# Reviewing a minibinder for RNA 2',3'-cyclic phosphodiesterase

The target was RNA 2',3'-cyclic phosphodiesterase from Lacisediminimonas.

Target sequence: MPLNDKPPASVRLFFALWPSPPVRAALASLLPAVTGRRVKAEHLHITMVFLGQQQSDRIPELLAIARAVPFPAMPLVIDEIGYFRRNRIAWAGSQHPPPALLDVRRELVDALAQAGFEFDSSSAFKTHVTLARDAAPPPVSQFEPVIWELEGIALVSSHYGANGLVYTVLND

Starting binder: QPKLSAEELMSELINIIEDFEDQVAIVYANVKDEEDKAEAKESVSKLLSRAVKEVQRLVEDNPDSEFLQEIALEILEELQ

Predicted structure:
Amino acid sequence: MPLNDKPPASVRLFFALWPSPPVRAALASLLPAVTGRRVKAEHLHITMVFLGQQQSDRIPELLAIARAVPFPAMPLVIDEIGYFRRNRIAWAGSQHPPPALLDVRRELVDALAQAGFEFDSSSAFKTHVTLARDAAPPPVSQFEPVIWELEGIALVSSHYGANGLVYTVLND
Amino acid sequence: QPKLSAEELMSELINIIEDFEDQVAIVYANVKDEEDKAEAKESVSKLLSRAVKEVQRLVEDNPDSEFLQEIALEILEELQ
């Protein structure tokens, strides 16, 4: 985590499930199965809550909220390739996401609202990893399911660095 | 803070738009009936307002960028 740089006054944030290196490699192995503008392997994740622009001085509070949400150890089985046809987005997801994950998301949204953060608190949530944009419908394919042992909620900033889009995990 | 290049600004605009489109896709993926459609329309309207504000904020933060002024108008039209 690049804690040695001063953050800008406002930063674009989201809460995510952030894959470990072995899980990231397994997810990245799915990228050849889709067409379009493929997401870079280093950017693969599941978004839990979109926060948009937030004041940097509130990041410690956001981190404290994430730490306070109970997060039981649970596996997430990535076993399907899906497609949002309206938006032309190909994604990887789970046919049976653990109900505890939906509870975690609900508690996170509730805690953020109680703390007065401005964000879209829509109840809409779908467990998915975006694989490609501007994609054609992906072909039917079989793949070995990716077992993703979930360990917690990451707070991630998105910003443009010297070499393009950068996601920075702000948790220690 | 160093000024962002045209490429960096375009990438920030794309980031805003892609986040908006992702959120809209999720909203519509959860529509099950007519009552859900009304809520989805309201949610999309709020998401659109936030995306518009983010583009406007990027423009305000980079007042010397002719590139951003031109592109922001096109993006705001497409979001509508």
């Amino acid at each position: 985590m690049p804690l040695n740089d001063k953050p800008p006054a406002s930063v674009r944030l989201f809460f995510a499930l952030w894959p470990s290196p072995p899980v990231r490699a397994a997810l990245a192995s799915l990228l050849p199965a889709v067409t379009g503008r493929r997401v870079k392997a280093e950017h693969l994740h599941i978004t839990m809550v979109f926060l948009g622009q937030q004041q940097s001085d509130r990041i410690p509070e956001l981190l404290a909220i994430a730490r306070a949400v109970p997060f039981p150890a649970m596996p997430l089985v990535i076993d399907e390739i899906g497609y949002f046809r309206r938006n032309r987005i190909a994604w990887a997801g789970s046919q049976h996401p653990p109900p505890a994950l939906l509870d975690v998301r609900r508690e996170l949204v509730d805690a953020l609202a109680q703390a007065g953060f401005e964000f879209d608190s829509s109840s809409a949530f779908k467990t998915h990893v975006t694989l490609a944009r501007d994609a054609a419908p992906p072909p039917v394919s079989q793949f070995e399911p990716v077992i993703w042992e979930l360990e917690g909620i990451a707070l991630v900033s998105s910003h443009y660095g010297a070499n393009g889009l950068v996601y920075t995990v702000l948790n220690d | 803070q160093p000024k962002l290049s045209a490429e960096e600004l375009m990438s920030e605009l794309i980031n805003i738009i892609e986040d908006f489109e992702d959120q809209v896709a999720i909203v519509y993926a959860n529509v099950k009936d007519e009552e859900d459609k009304a809520e989805a329309k309201e949610s999309v309207s709020k998401l659109l307002s936030r995306a518009v504000k983010e583009v406007q904020r990027l423009v305000e933060d980079n007042p010397d960028s002719e590139f951003l002024q031109e592109i922001a108008l096109e993006i705001l039209e497409e979001l509508q």

All structures and effects on binding below were computed from a model's assessment of the interface, and none was measured.

## Around the target's R12 and D120

Checked in silico, I16D looked like a severe downgrade in binding. In the starting design, which served as the reference, I16 on the binder's helix 1 lay against the target's R12. An aspartate might seem a natural partner for that arginine, but the mutant could not be placed on the target with confidence. Aspartate is short, costly to bury and a poor helix former, so the loss may have come from removing a hydrophobic side chain that supported the interface or the binder's own fold.

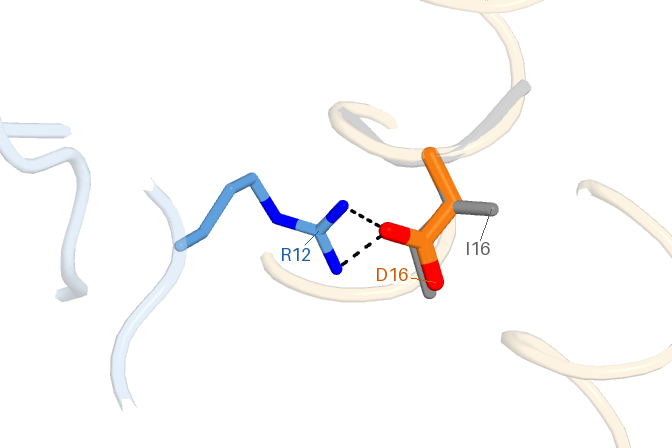
The binder's I16D mutation beside the target's R12, with the old side chain in gray, the new one in orange and target residues in blue. Each close-up shows one of several predicted models, with close polar atoms joined by dashes; the text follows the consensus of the predictions, so the two can differ.

Carrying R50K, the binder was predicted to attach far less firmly. R50, on helix 2, had rested against the target's F119 and D120, forming a hydrogen bond to the backbone of the former and a salt bridge with the latter. The lysine mutant yielded no reliable pose. Since it kept the positive charge, the site probably depended on arginine's reach and its flat guanidinium group, which can donate hydrogen bonds in several directions at once.

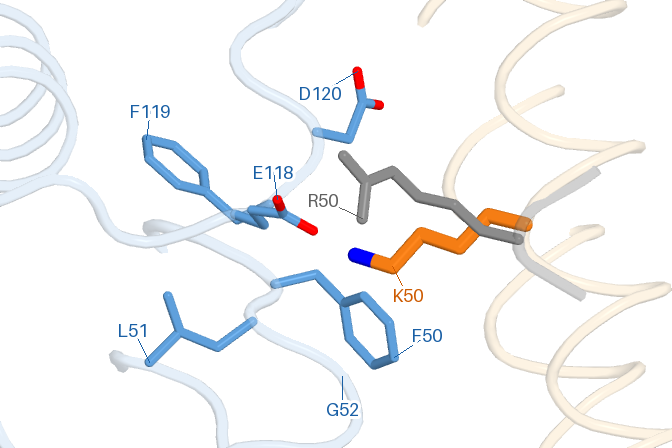
R50K on the binder, with the target's F50, L51, G52, E118, F119 and D120.

According to the structural model, K46D decreased binding. K46, a turn earlier on helix 2, had only grazed the target's D120, and with aspartate in its place the binder's position became uncertain. So faint a contact seemed little to lose. The likelier cause was the charge reversal, which would have set a carboxylate near an acidic target residue.

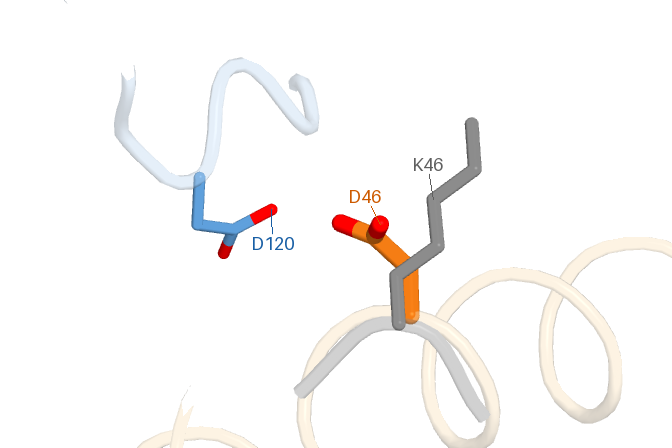
K46D on the binder, with the target's D120.

In the computational screen, L47F was predicted to leave binding about unchanged. The leucine on helix 2 and the phenylalanine that replaced it both leaned on the target's D120. Elsewhere, the binder's I26 gained contact with the target's F50 and its V27 with A124, while its D19 no longer nestled against the target's R12 and its Y28 drew away from R86. The larger ring appeared to redistribute contacts for no net gain, and the reference kept leucine.

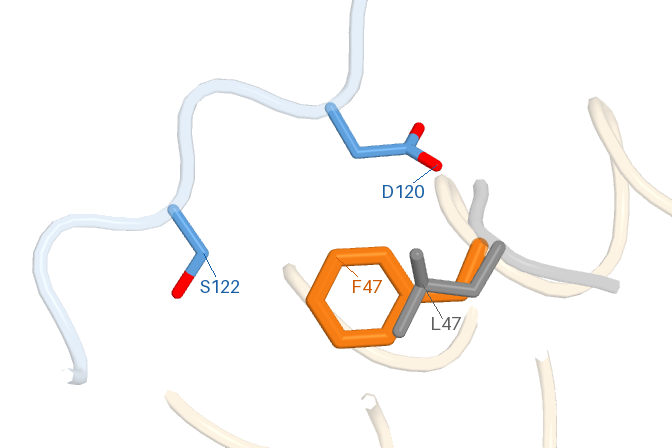
L47F on the binder, with the target's D120 and S122.

Applied to the reference, E54D disfavored binding in the prediction. E54, farther along helix 2, had formed a salt bridge with the target's R12, and the mutant had no dependable docked structure. Aspartate carries the same charge on a side chain one methylene shorter, which suggested that the carboxylate needed glutamate's length to reach the arginine. Aspartate's weaker preference for helices may also have contributed.

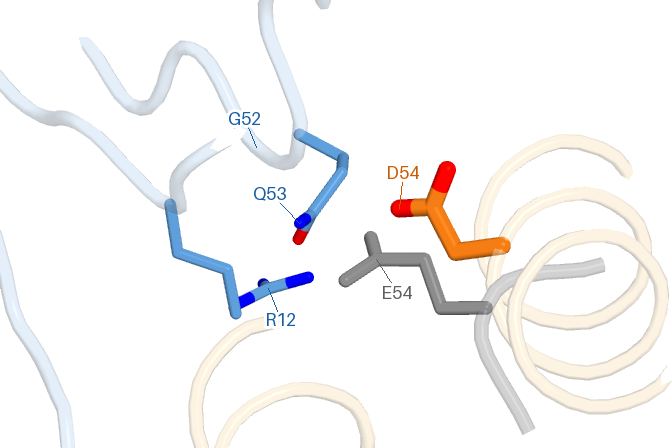
E54D on the binder, with the target's R12, G52 and Q53.

## Helix 1 and the target's aromatic residues

Evaluated in silico, Q23H came out as a major downgrade. The binder's Q23 had lain against the ring of the target's F50, and with histidine there the model could not settle on a binding arrangement. A flexible glutamine can adapt to an aromatic surface, whereas a rigid imidazole has fewer ways to fit. Poor shape or lost flexibility was therefore a plausible cause, though no trustworthy structure was available to confirm it.

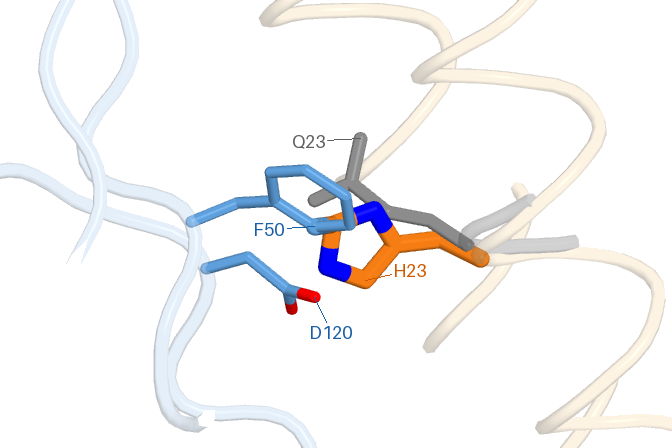
Q23H on the binder, with the target's F50 and D120.

With S11M, the binder was expected to hold the target less firmly. S11, early in helix 1, had sat against the target's Y160, and the methionine mutant gave no convincing pose. Methionine often pairs well with aromatic rings, but it needs much more room than serine. The helix probably passed too close to the tyrosine to accommodate it.

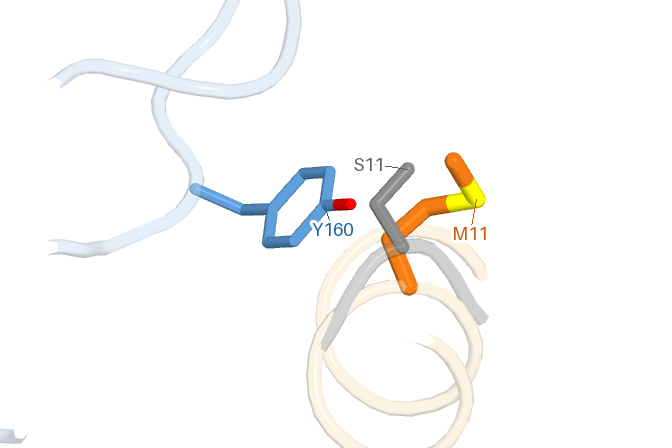
S11M on the binder, with the target's Y160.

The structural model indicated that I26V increased binding. I26, on helix 1, had touched the target's A124, F125 and H128. Valine kept A124 and F125 but no longer reached H128, and the binder's D19 lost its close packing with the target's R12. These lost contacts did not explain the gain. One possibility was that a branched hydrophobic side chain, smaller by one carbon, sat more comfortably against this loop. The I26V mutant became the reference.

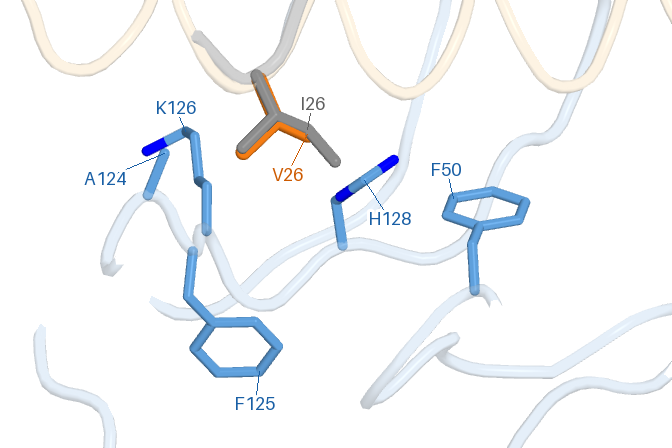
I26V on the binder, with the target's F50, A124, F125, K126 and H128.

## The D120 loop and the S158–Y160 strand

In the screen, K46R was predicted to strengthen binding. In the reference, the binder's K46 made no persistent contact with the target, whereas arginine formed a salt bridge with the target's D120 and a hydrogen bond to S122. Together with K46D, this suggested that the loop disfavored a negative charge here and rewarded a positive group able to reach it and donate hydrogen bonds. K46R joined I26V in the reference.

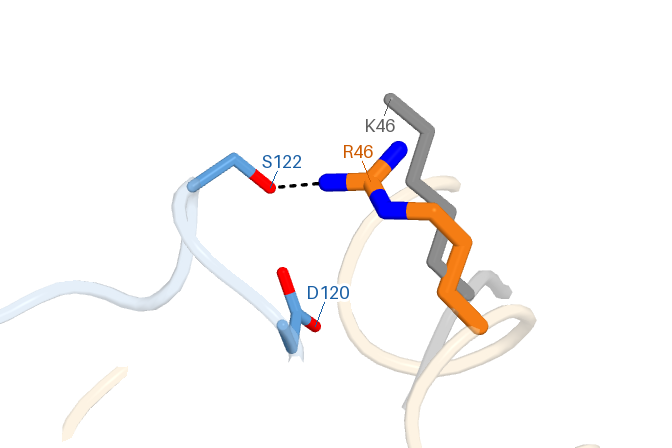
K46R on the binder, with the target's D120 and S122.

Introduced into that reference, S11G favored binding in the model. Glycine only skimmed the target's Y160, where serine had pressed against it, but the binder's E8 now met the target's G161 and its E12 met H159. The contact between the binder's I16 and the target's R12 disappeared, so that contact alone was unlikely to explain the earlier cost of I16D.

Removing the side chain at position 11 may have let this end of helix 1 settle closer to the target, which would also fit the loss with the bulkier methionine. Any such benefit apparently outweighed glycine's usual cost in a helix. S11G was carried forward alongside I26V and K46R.

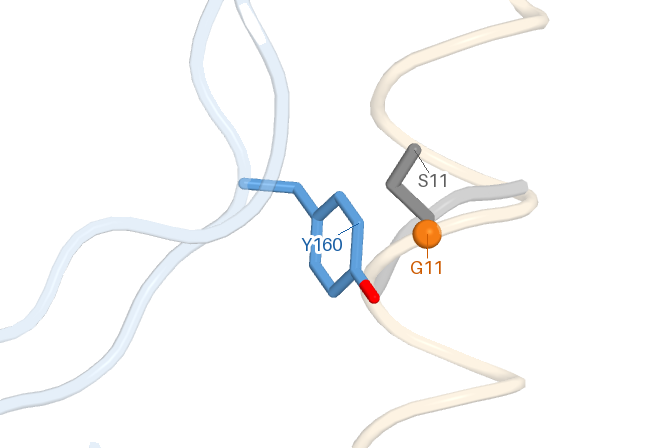
S11G on the binder, with the target's Y160.

Checked in silico, N15H looked like a wash. N15, on helix 1, had hydrogen-bonded to the target's S158 and touched Y160. Histidine kept the bond to S158, added one to the target's R12, and lay against R12, S158 and L165 instead of Y160. The richer set of contacts brought no clear predicted benefit, perhaps because leaving the tyrosine or burying a larger polar group offset it. Asparagine stayed in the reference.

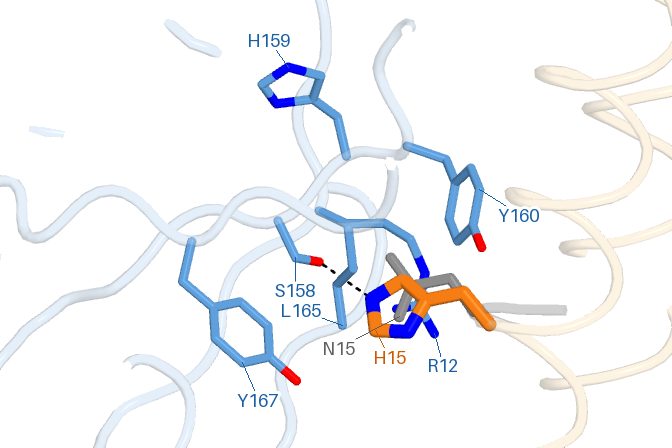
N15H on the binder, with the target's R12, S158, H159, Y160, L165 and Y167.

## The edges of the interface

Carrying A29F, the binder was predicted to attach with about equal firmness. A29, late in helix 1, had touched the target's F84, and phenylalanine preserved that contact while extending to W91 and K126. There was evidently room for a ring, although the contacts did not reveal why the added surface earned nothing. The reference retained alanine.

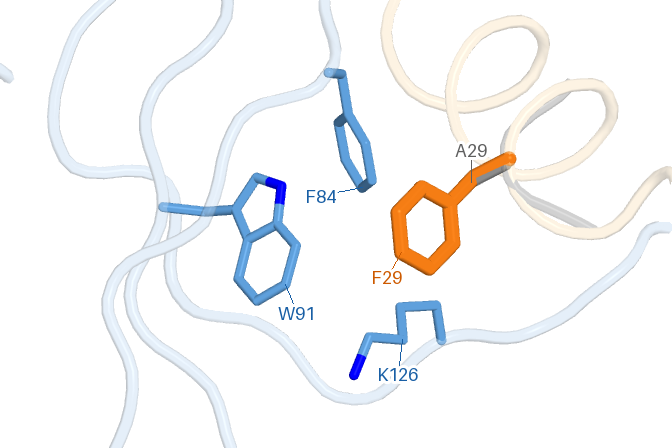
A29F on the binder, with the target's F84, W91 and K126.

According to the model, S43V left binding essentially unaffected. S43, on helix 2, had only brushed the target's D120, and valine made similarly faint contact with D120 and S122. The binder's N30 came up against the target's A124, while its V26 lost a contact it had by then acquired with K126. Position 43 seemed too peripheral for a small hydrophobic group to matter, and the mutation was not adopted.

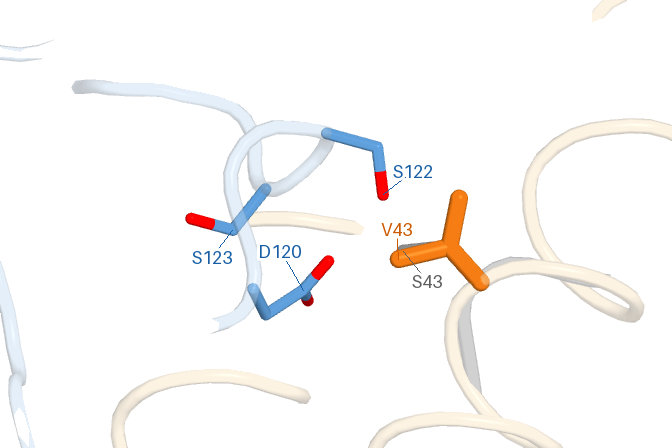
S43V on the binder, with the target's D120, S122 and S123.

The screen predicted little change in binding for P2K. Neither proline nor lysine, in the binder's N-terminal loop, kept any lasting contact with the target. The binder's E12 lost touch with the target's H159 without an evident penalty. The new positive charge presumably had no partner within reach, and the reference remained as it was.

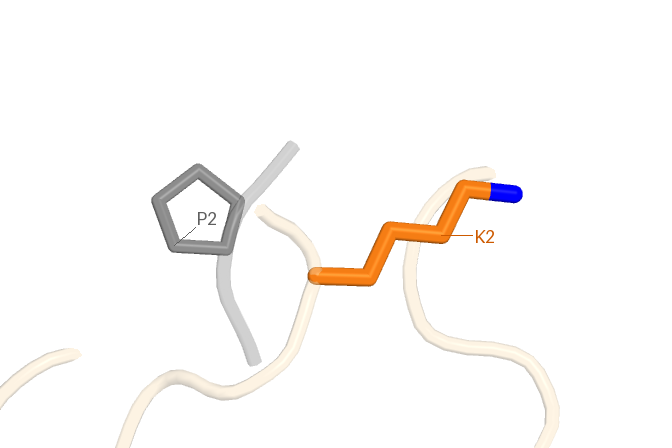
P2K, with the old binder superimposed on the new pose and no target residue near enough to be drawn.

Applied to the reference, R57E was roughly binding-neutral in the calculation. R57, on helix 2, had rested against the target's Q53, while glutamate made no sustained contact. That both a lost contact and a reversed charge were tolerated suggested that this arginine contributed little, in contrast to the binder's R50. The mutation was not kept.

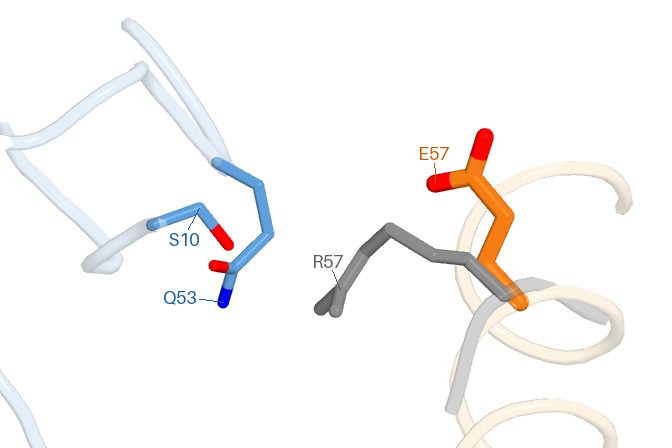
R57E on the binder, with the target's S10 and Q53.

Tested in silico, P2W appeared to make no real difference. Like the proline it replaced, tryptophan found no stable hold on the target. With lysine and a large aromatic residue giving the same result, the binder's position 2 probably lay outside the working interface, and proline was retained.

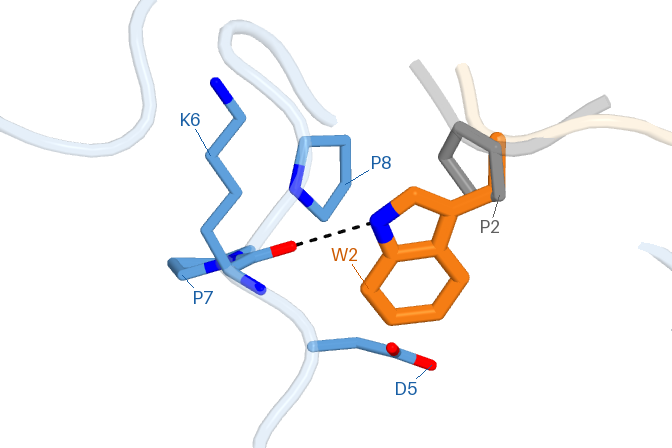
P2W on the binder, with the target's D5, K6, P7 and P8.

With S43K, the binder was expected to attach about as firmly as the reference. Serine's glancing contact with the target's D120 gave way to an equally light one between lysine and S122, and the binder's R46 lost its salt bridge with D120. The added positive charge may have compensated, or that bridge may have been only part of what R46 offered. As with valine, position 43 did not engage the target closely, and serine stayed.

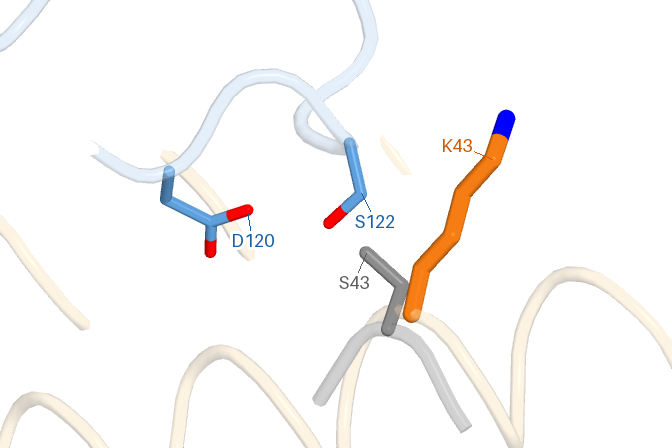
S43K on the binder, with the target's D120 and S122.

## The resulting design

The best design combined S11G, I26V and K46R. It was predicted to bind far better than the starting design, and its interface was modelled with confidence.

Final binder: QPKLSAEELMGELINIIEDFEDQVAVVYANVKDEEDKAEAKESVSRLLSRAVKEVQRLVEDNPDSEFLQEIALEILEELQ

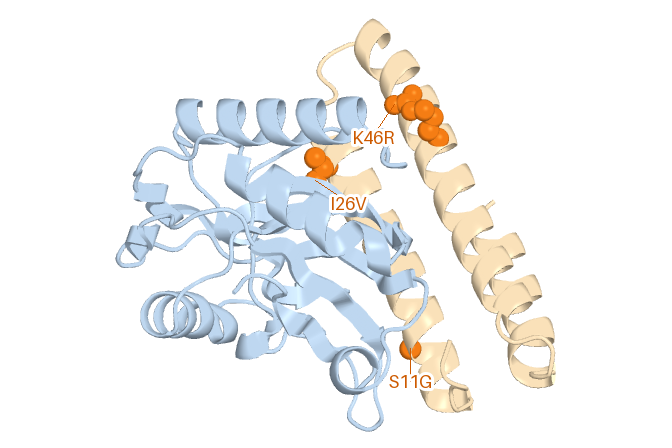
The whole final complex, with the target in pale blue, the binder in pale orange and the side chains that differ from the start as orange spheres.

## What the predictions favored

On the binder's helix 2, the predictions favored arginine at both 46 and 50, facing the target's F119–S122 loop, and glutamate at 54 to reach the target's R12. Charge alone was not enough, since lysine at 46 or 50 and aspartate at 54 all fared less well.

On helix 1, they favored glycine at 11 beside the target's Y160, isoleucine over aspartate at 16, glutamine over histidine at 23 against the target's F50, and a compact valine at 26 against F84 and A124–K126. Asparagine and histidine at 15 both supplied a hydrogen bond to the target's S158. The binder's E18, D19 and D22 formed salt bridges with the target's arginines (E18 with R37 and R133, D19 with R12, and D22 with R133), while its E21, A25 and Y28 met the F84–N87 region. None of these was mutated, so their importance rested on the modelled structure alone.

The predictions argued against bulk at binder position 11, aspartate at 16 or 46, and seemingly conservative swaps at 23, 50 and 54. Positions 2, 15, 29, 43, 47 and 57 tolerated the substitutions tried without a clear gain. Overall, the computed interface responded more to side chains of suitable length and shape than to additional contacts.